Mutating a minibinder against a Methanosarcinales CRISPR-associated protein

This site on a CRISPR-associated protein from Methanosarcinales asks a binder to satisfy mixed chemistry: charged side chains, nonpolar patches and a glycine-rich loop with exposed backbone. A 66-residue minibinder has to find partners for the polar groups it covers while fitting the nonpolar surface between them.

The target sequence, possibly one domain of the protein, is: MVKYESYKVTIEFTRRVVGALPKNPDVIDAWAQARAKKNNRTEEEAREIAEKIKEEVQADVVEKSWVCFKSDDTGLYLEDRNIKAMLRECATTLGTFRGTGSVAKRQTFQHGLFVEPERIYFMRDGKPITEPDGQQERAIHVMTAMGPRDSLKREDYIDLPASIEFRIDVVVQTDRKQAFITEDILREWFDLGQRIGLGGSRSQQFGKFKVVSFEKV

The starting binder is: DWIDAIAQEIYDNKNWYADPDGLVDYVAVVRDFFGPAAGEAFAAAADDDGDMNFEEIRDHLRKAFQ

This is the structural model for those sequences.
Amino acid sequence: MVKYESYKVTIEFTRRVVGALPKNPDVIDAWAQARAKKNNRTEEEAREIAEKIKEEVQADVVEKSWVCFKSDDTGLYLEDRNIKAMLRECATTLGTFRGTGSVAKRQTFQHGLFVEPERIYFMRDGKPITEPDGQQERAIHVMTAMGPRDSLKREDYIDLPASIEFRIDVVVQTDRKQAFITEDILREWFDLGQRIGLGGSRSQQFGKFKVVSFEKV
Amino acid sequence: DWIDAIAQEIYDNKNWYADPDGLVDYVAVVRDFFGPAAGEAFAAAADDDGDMNFEEIRDHLRKAFQ
Repeated sequence: MVKYESYKVTIEFTRRVVGALPKNPDVIDAWAQARAKKNNRTEEEAREIAEKIKEEVQADVVEKSWVCFKSDDTGLYLEDRNIKAMLRECATTLGTFRGTGSVAKRQTFQHGLFVEPERIYFMRDGKPITEPDGQQERAIHVMTAMGPRDSLKREDYIDLPASIEFRIDVVVQTDRKQAFITEDILREWFDLGQRIGLGGSRSQQFGKFKVVSFEKV
Repeated sequence: DWIDAIAQEIYDNKNWYADPDGLVDYVAVVRDFFGPAAGEAFAAAADDDGDMNFEEIRDHLRKAFQ
């Protein structure tokens, strides 16, 4: 029998959060098509994914690489998969899966850890944040067919205060008797995650956070 | 070093390329940045696309540009 332990996690950001979803439609199309081929999807499915991404991006992407947040009628959000990816990065950095195969690690995150809800809204004063607080520009290096060059990246940001809240369900008992993700391991991952951060441009010290509540529910 | 800077930009933003299981598709990232041939060369060299640290990304990018 599969048993779960559930944790309600509240994060308060300690640094500005930067978006990472490109607004340039040509870049979005290339990403969707590349992901579709990797995931064994048809060109039609890739186009549908690209159209969804375009619908979530603000207009006015013209000549700059502009990154933004996903949004809907409720507000700006990040996704359950973004939390999973951060935790997976923490697990890799800490060597949590050292000595196991990559398939076991993938199956653990695929079947042993779940984040809810799918859309995790950025909150301020008890309400969803509905628009970025501003934009910033940053010089970056890119590689082109013509060689390396400098470029400008425009980044939507959410300033402080801002928080998110989500639930994590972890499998603690299976017929295989591998309760790999314990509360202590999960707390260790979040402790590192506070410094690694969420969102974009994390080496620029953006997206850092503090876990302010970690409640077994 | 240009490769280091590009690797850092990839690593900083990689988690936005996560699939539903949190696995980052680095092949797609490299392909979007450097084209299909670079993505295929990167895929051939990578042991686990979703779990690379910064130095692994950088080293694979260097191989892709040789």

Each effect reported here is a computer model's assessment of a predicted complex, so neither structures nor outcomes are measured. Every variant is compared with the reference, the best design up to that point, beginning with the starting binder.

W2→Y leaves predicted binding about the same. At the start of the binder's first helix, tryptophan lies against target H141, P148 and R149. Tyrosine keeps H141 and P148, suggesting that a smaller ring covers enough of this patch. The mutation is not kept.

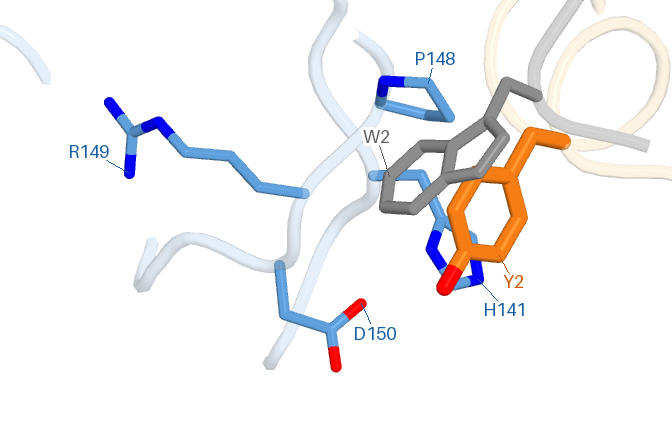
W2→Y near target H141, P148 and R149, with the old side chain gray, the new one orange and target residues blue. Here and below, any dashes link polar atoms that lie close in one sampled model; a bond that most other predictions lack is treated as absent in the text.

D12→N is predicted to bind far more weakly and is dropped. The aspartate, in the first helix, sits against target loop residues S201, R202 and S203, hydrogen bonding to R202 through its backbone and to both the backbone and side chain of S203. Asparagine is nearly the same size, but the model cannot place this variant reliably, so there are no new contacts to explain the loss.

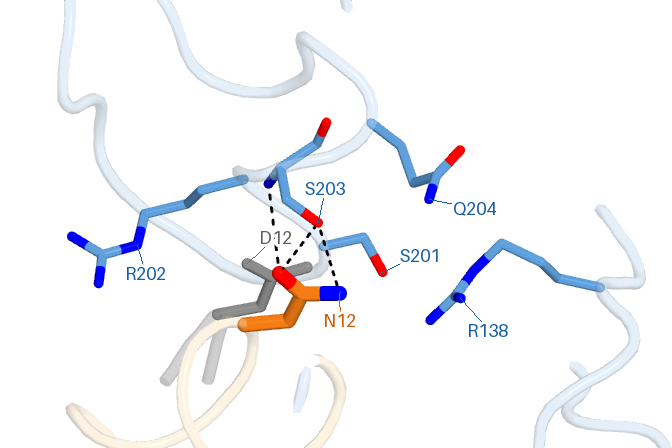
D12→N beside target S201, R202 and S203.

With R31→H, predicted binding hardly moves. The arginine, in the second helix, has no consistent partner, whereas histidine rests on target A30 and A34. Small gains around binder E9 and W16 accompany it, but the added contact brings no evident benefit, and arginine stays.

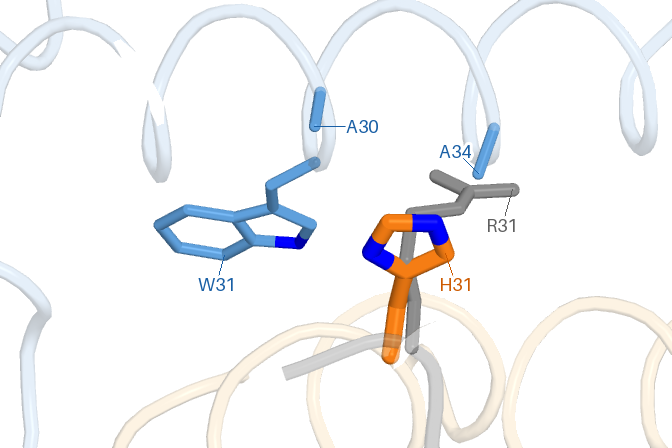
R31→H near target A30, W31 and A34, with the old binder laid onto the new pose.

The K14→R variant is predicted to bind more weakly. This first-helix lysine forms a salt bridge with target E89 while lying near the like charge of target R202. Arginine does the same, but neighboring binder N15 loses its hydrogen bond to E89 and its contact with target A85, gaining a bond to the backbone of target N82. The bulkier charged group may disturb the arrangement around E89. Lysine is retained.

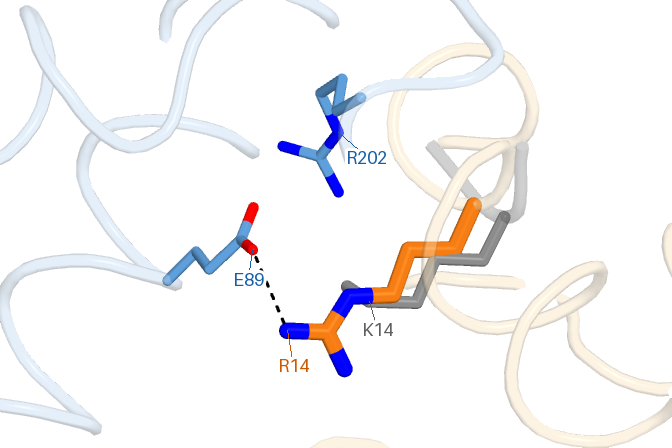
K14→R with target E89 and R202.

D12→S makes no appreciable difference to predicted binding and is not adopted. Serine gives up the hydrogen bonds to target S203 but stays against the loop, with backbone-to-backbone bonds to target S201 and R202. Negative charge therefore seems dispensable here, and its loss alone cannot explain the asparagine result. A close backbone fit may be what counts.

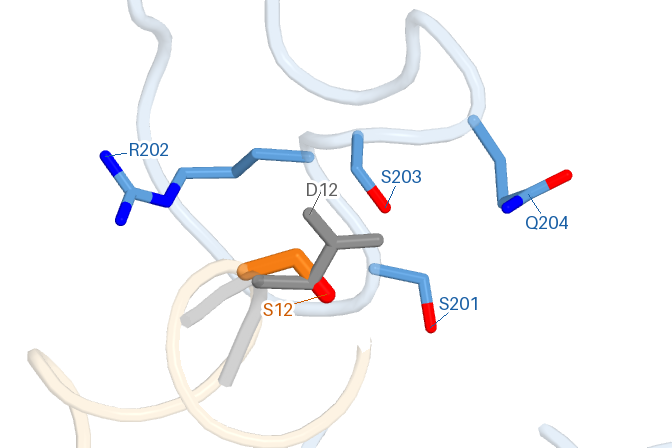
D12→S against target S201, R202, S203 and Q204.

For D32→I, the prediction is tighter binding. Aspartate at this second-helix position makes no lasting contact, while isoleucine packs against target V27 and W31. A branched hydrocarbon plausibly suits that nonpolar surface better than a carboxylate, which is costly to remove from water. Binder E9, N13 and W16 also gain contacts. This variant becomes the reference.

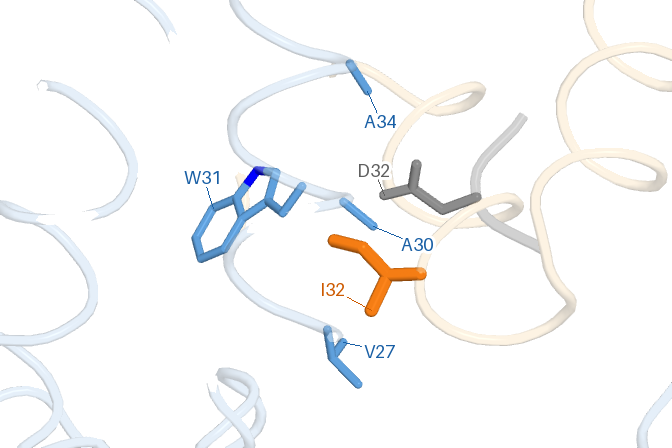
D32→I facing target V27, A30, W31 and A34.

A43→S is predicted to bind about as well as the reference. Neither side chain at this third-helix position engages the target, so the added hydroxyl has no partner there. Alanine remains.

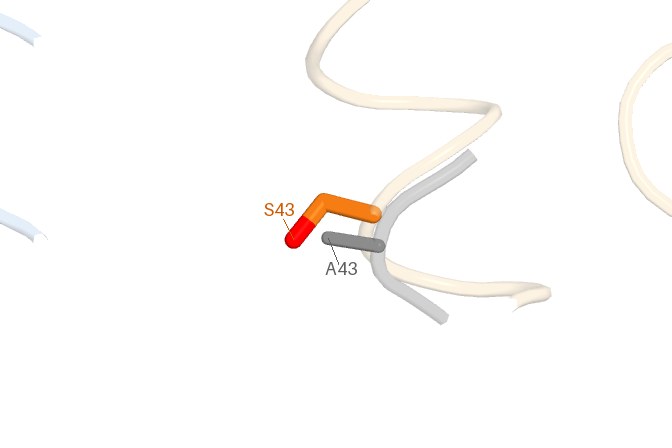
A43→S, with no target residue close enough to be drawn.

W16→M is predicted to bind more tightly. In the reference, this first-helix tryptophan hydrogen bonds to the backbone of target V18 and touches target G19, A20, L21, F69, L78 and G199. Methionine keeps only A20, L78 and G199, while binder D12 gains a backbone-to-backbone bond with target S201. A slimmer, flexible side chain may let the helix settle against the loop, which would explain how less contact can serve better. The new reference carries D32→I + W16→M.

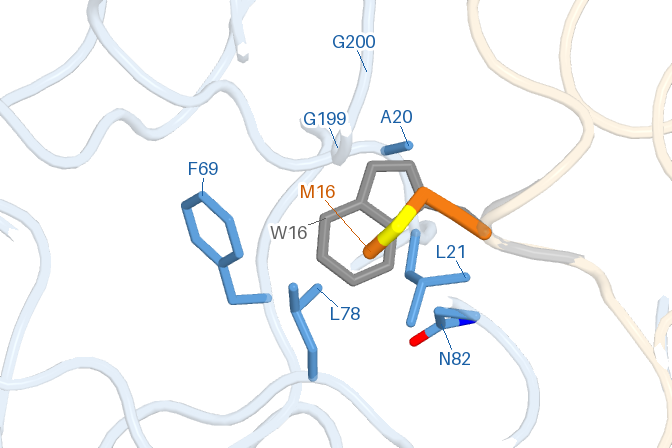
W16→M among target A20, L21, F69, L78 and G199.

Predicted binding is essentially unchanged by W2→F. In the current reference, tryptophan rests on target M143 and P148, and phenylalanine does likewise. Together with the tyrosine result, this suggests that the patch accepts aromatic rings with little preference among them. Tryptophan stays.

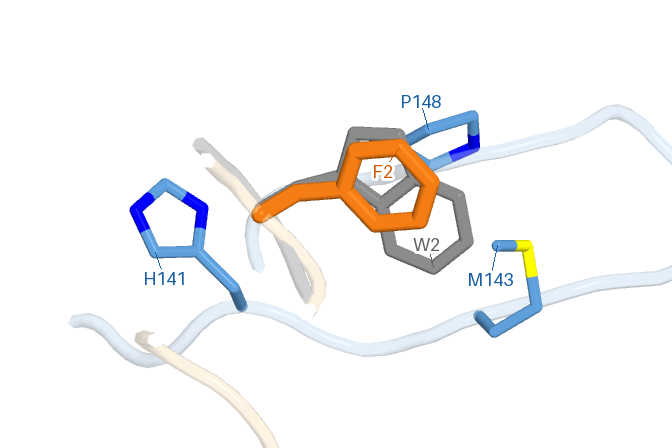
W2→F near target H141, M143 and P148.

F33→W also leaves predicted binding level. The second-helix phenylalanine lies against target K153, and tryptophan extends that contact to target I140. There appears to be room for the larger ring but no reward for it, so it is not carried forward.

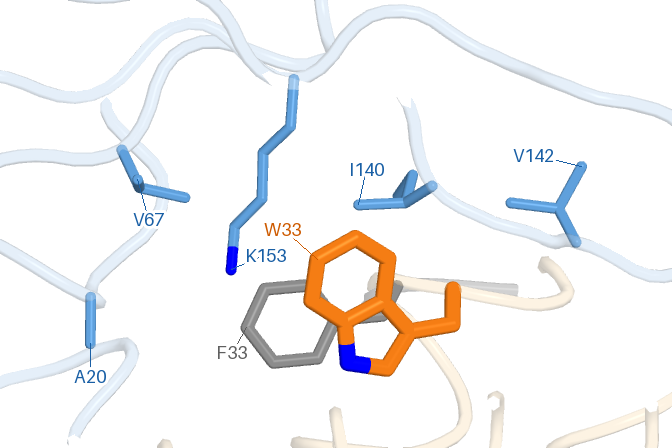
F33→W near target I140, V142 and K153.

K14→M is predicted to bind more weakly and is set aside. Methionine still touches target E89 but cannot form the salt bridge. Neither removing the positive charge near target R202 nor an added backbone bond from binder D12 to R202 makes up for it. Read alongside arginine, this implies that both the charge and the shape of lysine matter.

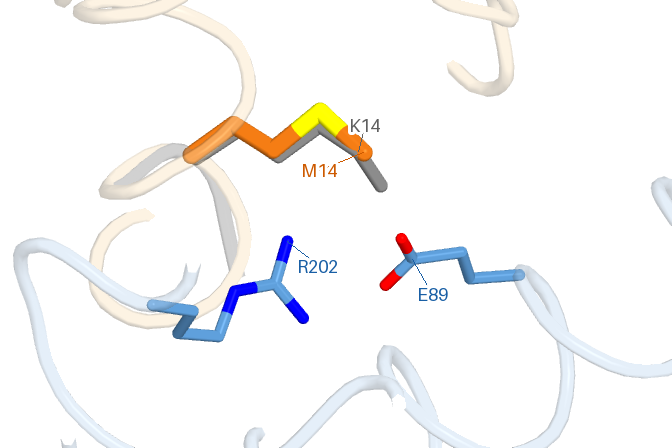
K14→M with target E89 and R202.

I32→D, which restores the original residue, gives weaker predicted binding. Isoleucine here contacts target P22, V27 and W31, whereas aspartate retains only P22. Binder Y17 also loses its packing against target A20, P22 and W31, so isoleucine may support a wider nonpolar cluster. The preference holds with M16 in place, and isoleucine is kept.

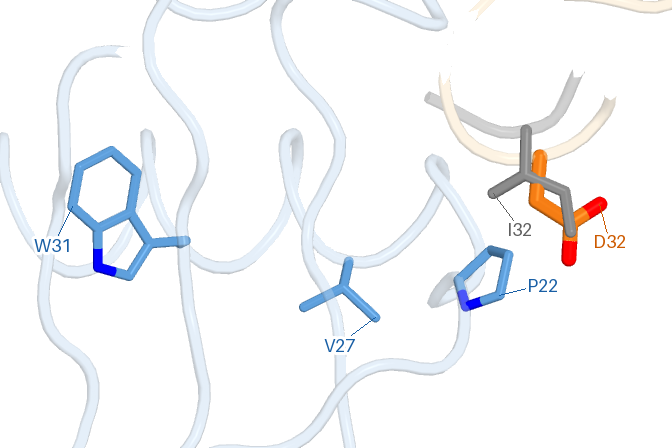
I32→D beside target P22, V27 and W31.

With N13→H, the binder is predicted to bind more weakly. This first-helix asparagine touches target A20 and G200 and hydrogen bonds to the backbone of target S201. Histidine preserves all of this and adds a bond to target K153. Elsewhere, some contacts appear, including a salt bridge from binder D49 to target K105, but binder D12 loses its backbone bond to S201, and binder I6 and I32 lose target V142 and P22, respectively. The ring may nudge the helix out of position. Asparagine stays.

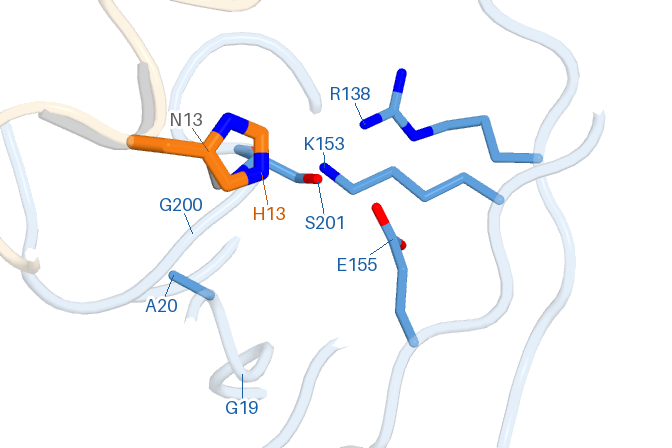
N13→H near target A20, K153, G200 and S201.

F65→L produces no clear change in predicted binding. Both side chains, in the fourth helix, rest on target M143, so an aromatic ring seems unnecessary for this nonpolar contact. The reference is unchanged.

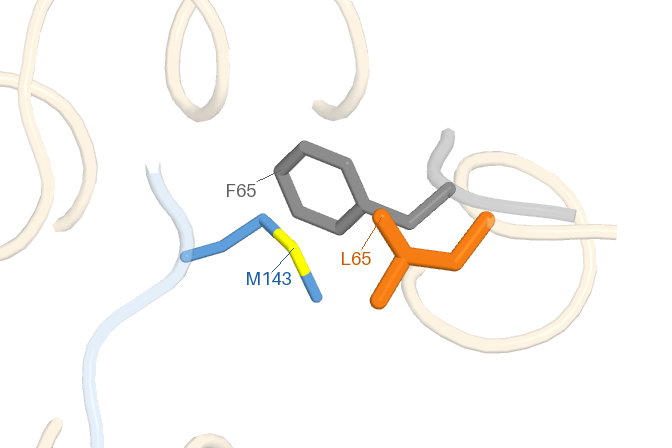
F65→L against target M143.

The E9→Q variant is predicted to bind more tightly. Glutamate in the first helix touches target I140 and forms salt bridges with target R138 and K153, but also lies near the negative target E155. Glutamine gives up the salt bridges, packs against I140 and target H141, and hydrogen bonds to the H141 backbone. Its amide can donate a hydrogen bond and avoids repulsion from E155, which together may outweigh the lost charge pairs. Binder D12 gains a backbone bond to target R202, and packing around the second helix shifts, with gains and losses. The mutation is kept.

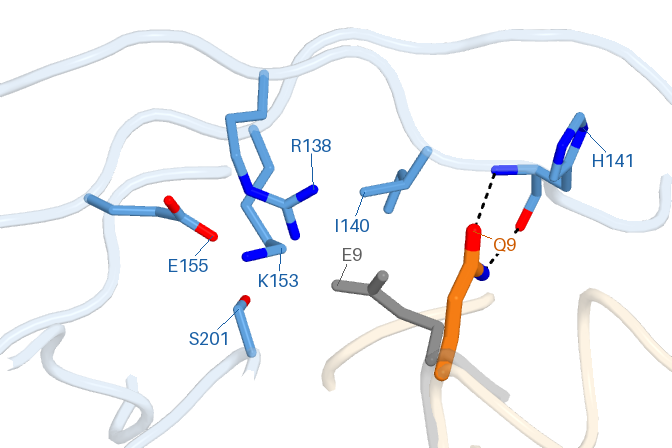
E9→Q among target R138, I140, H141, K153 and E155.

The best design overall carries E9→Q + W16→M + D32→I. It is predicted to bind far more tightly than the starting binder, and its interface is modelled with confidence.

Its sequence is: DWIDAIAQQIYDNKNMYADPDGLVDYVAVVRIFFGPAAGEAFAAAADDDGDMNFEEIRDHLRKAFQ

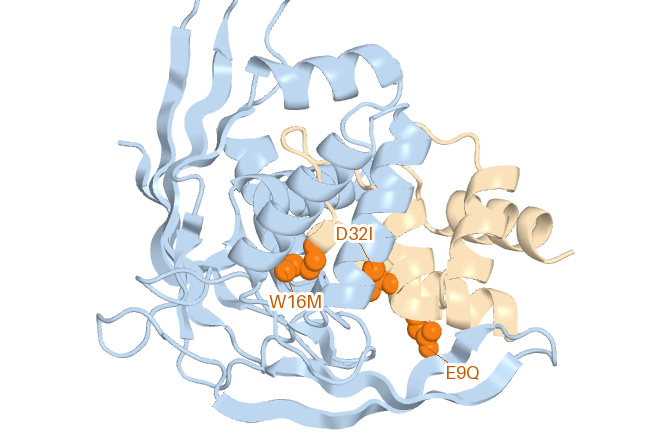
The whole final complex, with the target pale blue, the binder pale orange and the side chains that differ from the start shown as orange spheres.

The predictions favor a binder whose first helix sits closely against the target loop from G199 to S203. That means aspartate or serine at binder position 12, asparagine at 13 and a flexible, nonpolar methionine at 16, facing target A20 and L78. On that helix they also favor neutral glutamine at 9 for the target H141 backbone and lysine at 14 for target E89. On the second helix, position 32 does best with nonpolar isoleucine against target P22 and W31. Binder positions 2, 31, 33, 43 and 65 tolerate the substitutions tried, while other contacts, such as the salt bridges from binder D51 to target R88 and K105, remain untested.

The predictions argue most strongly against asparagine at 12, and also against glutamate at 9, histidine at 13, arginine or methionine at 14, tryptophan at 16 and aspartate at 32. Extra contacts or salt bridges alone are a poor guide at this site, where the modelled gains appear to come from matching local chemistry while keeping the binder's backbone close to the target loop.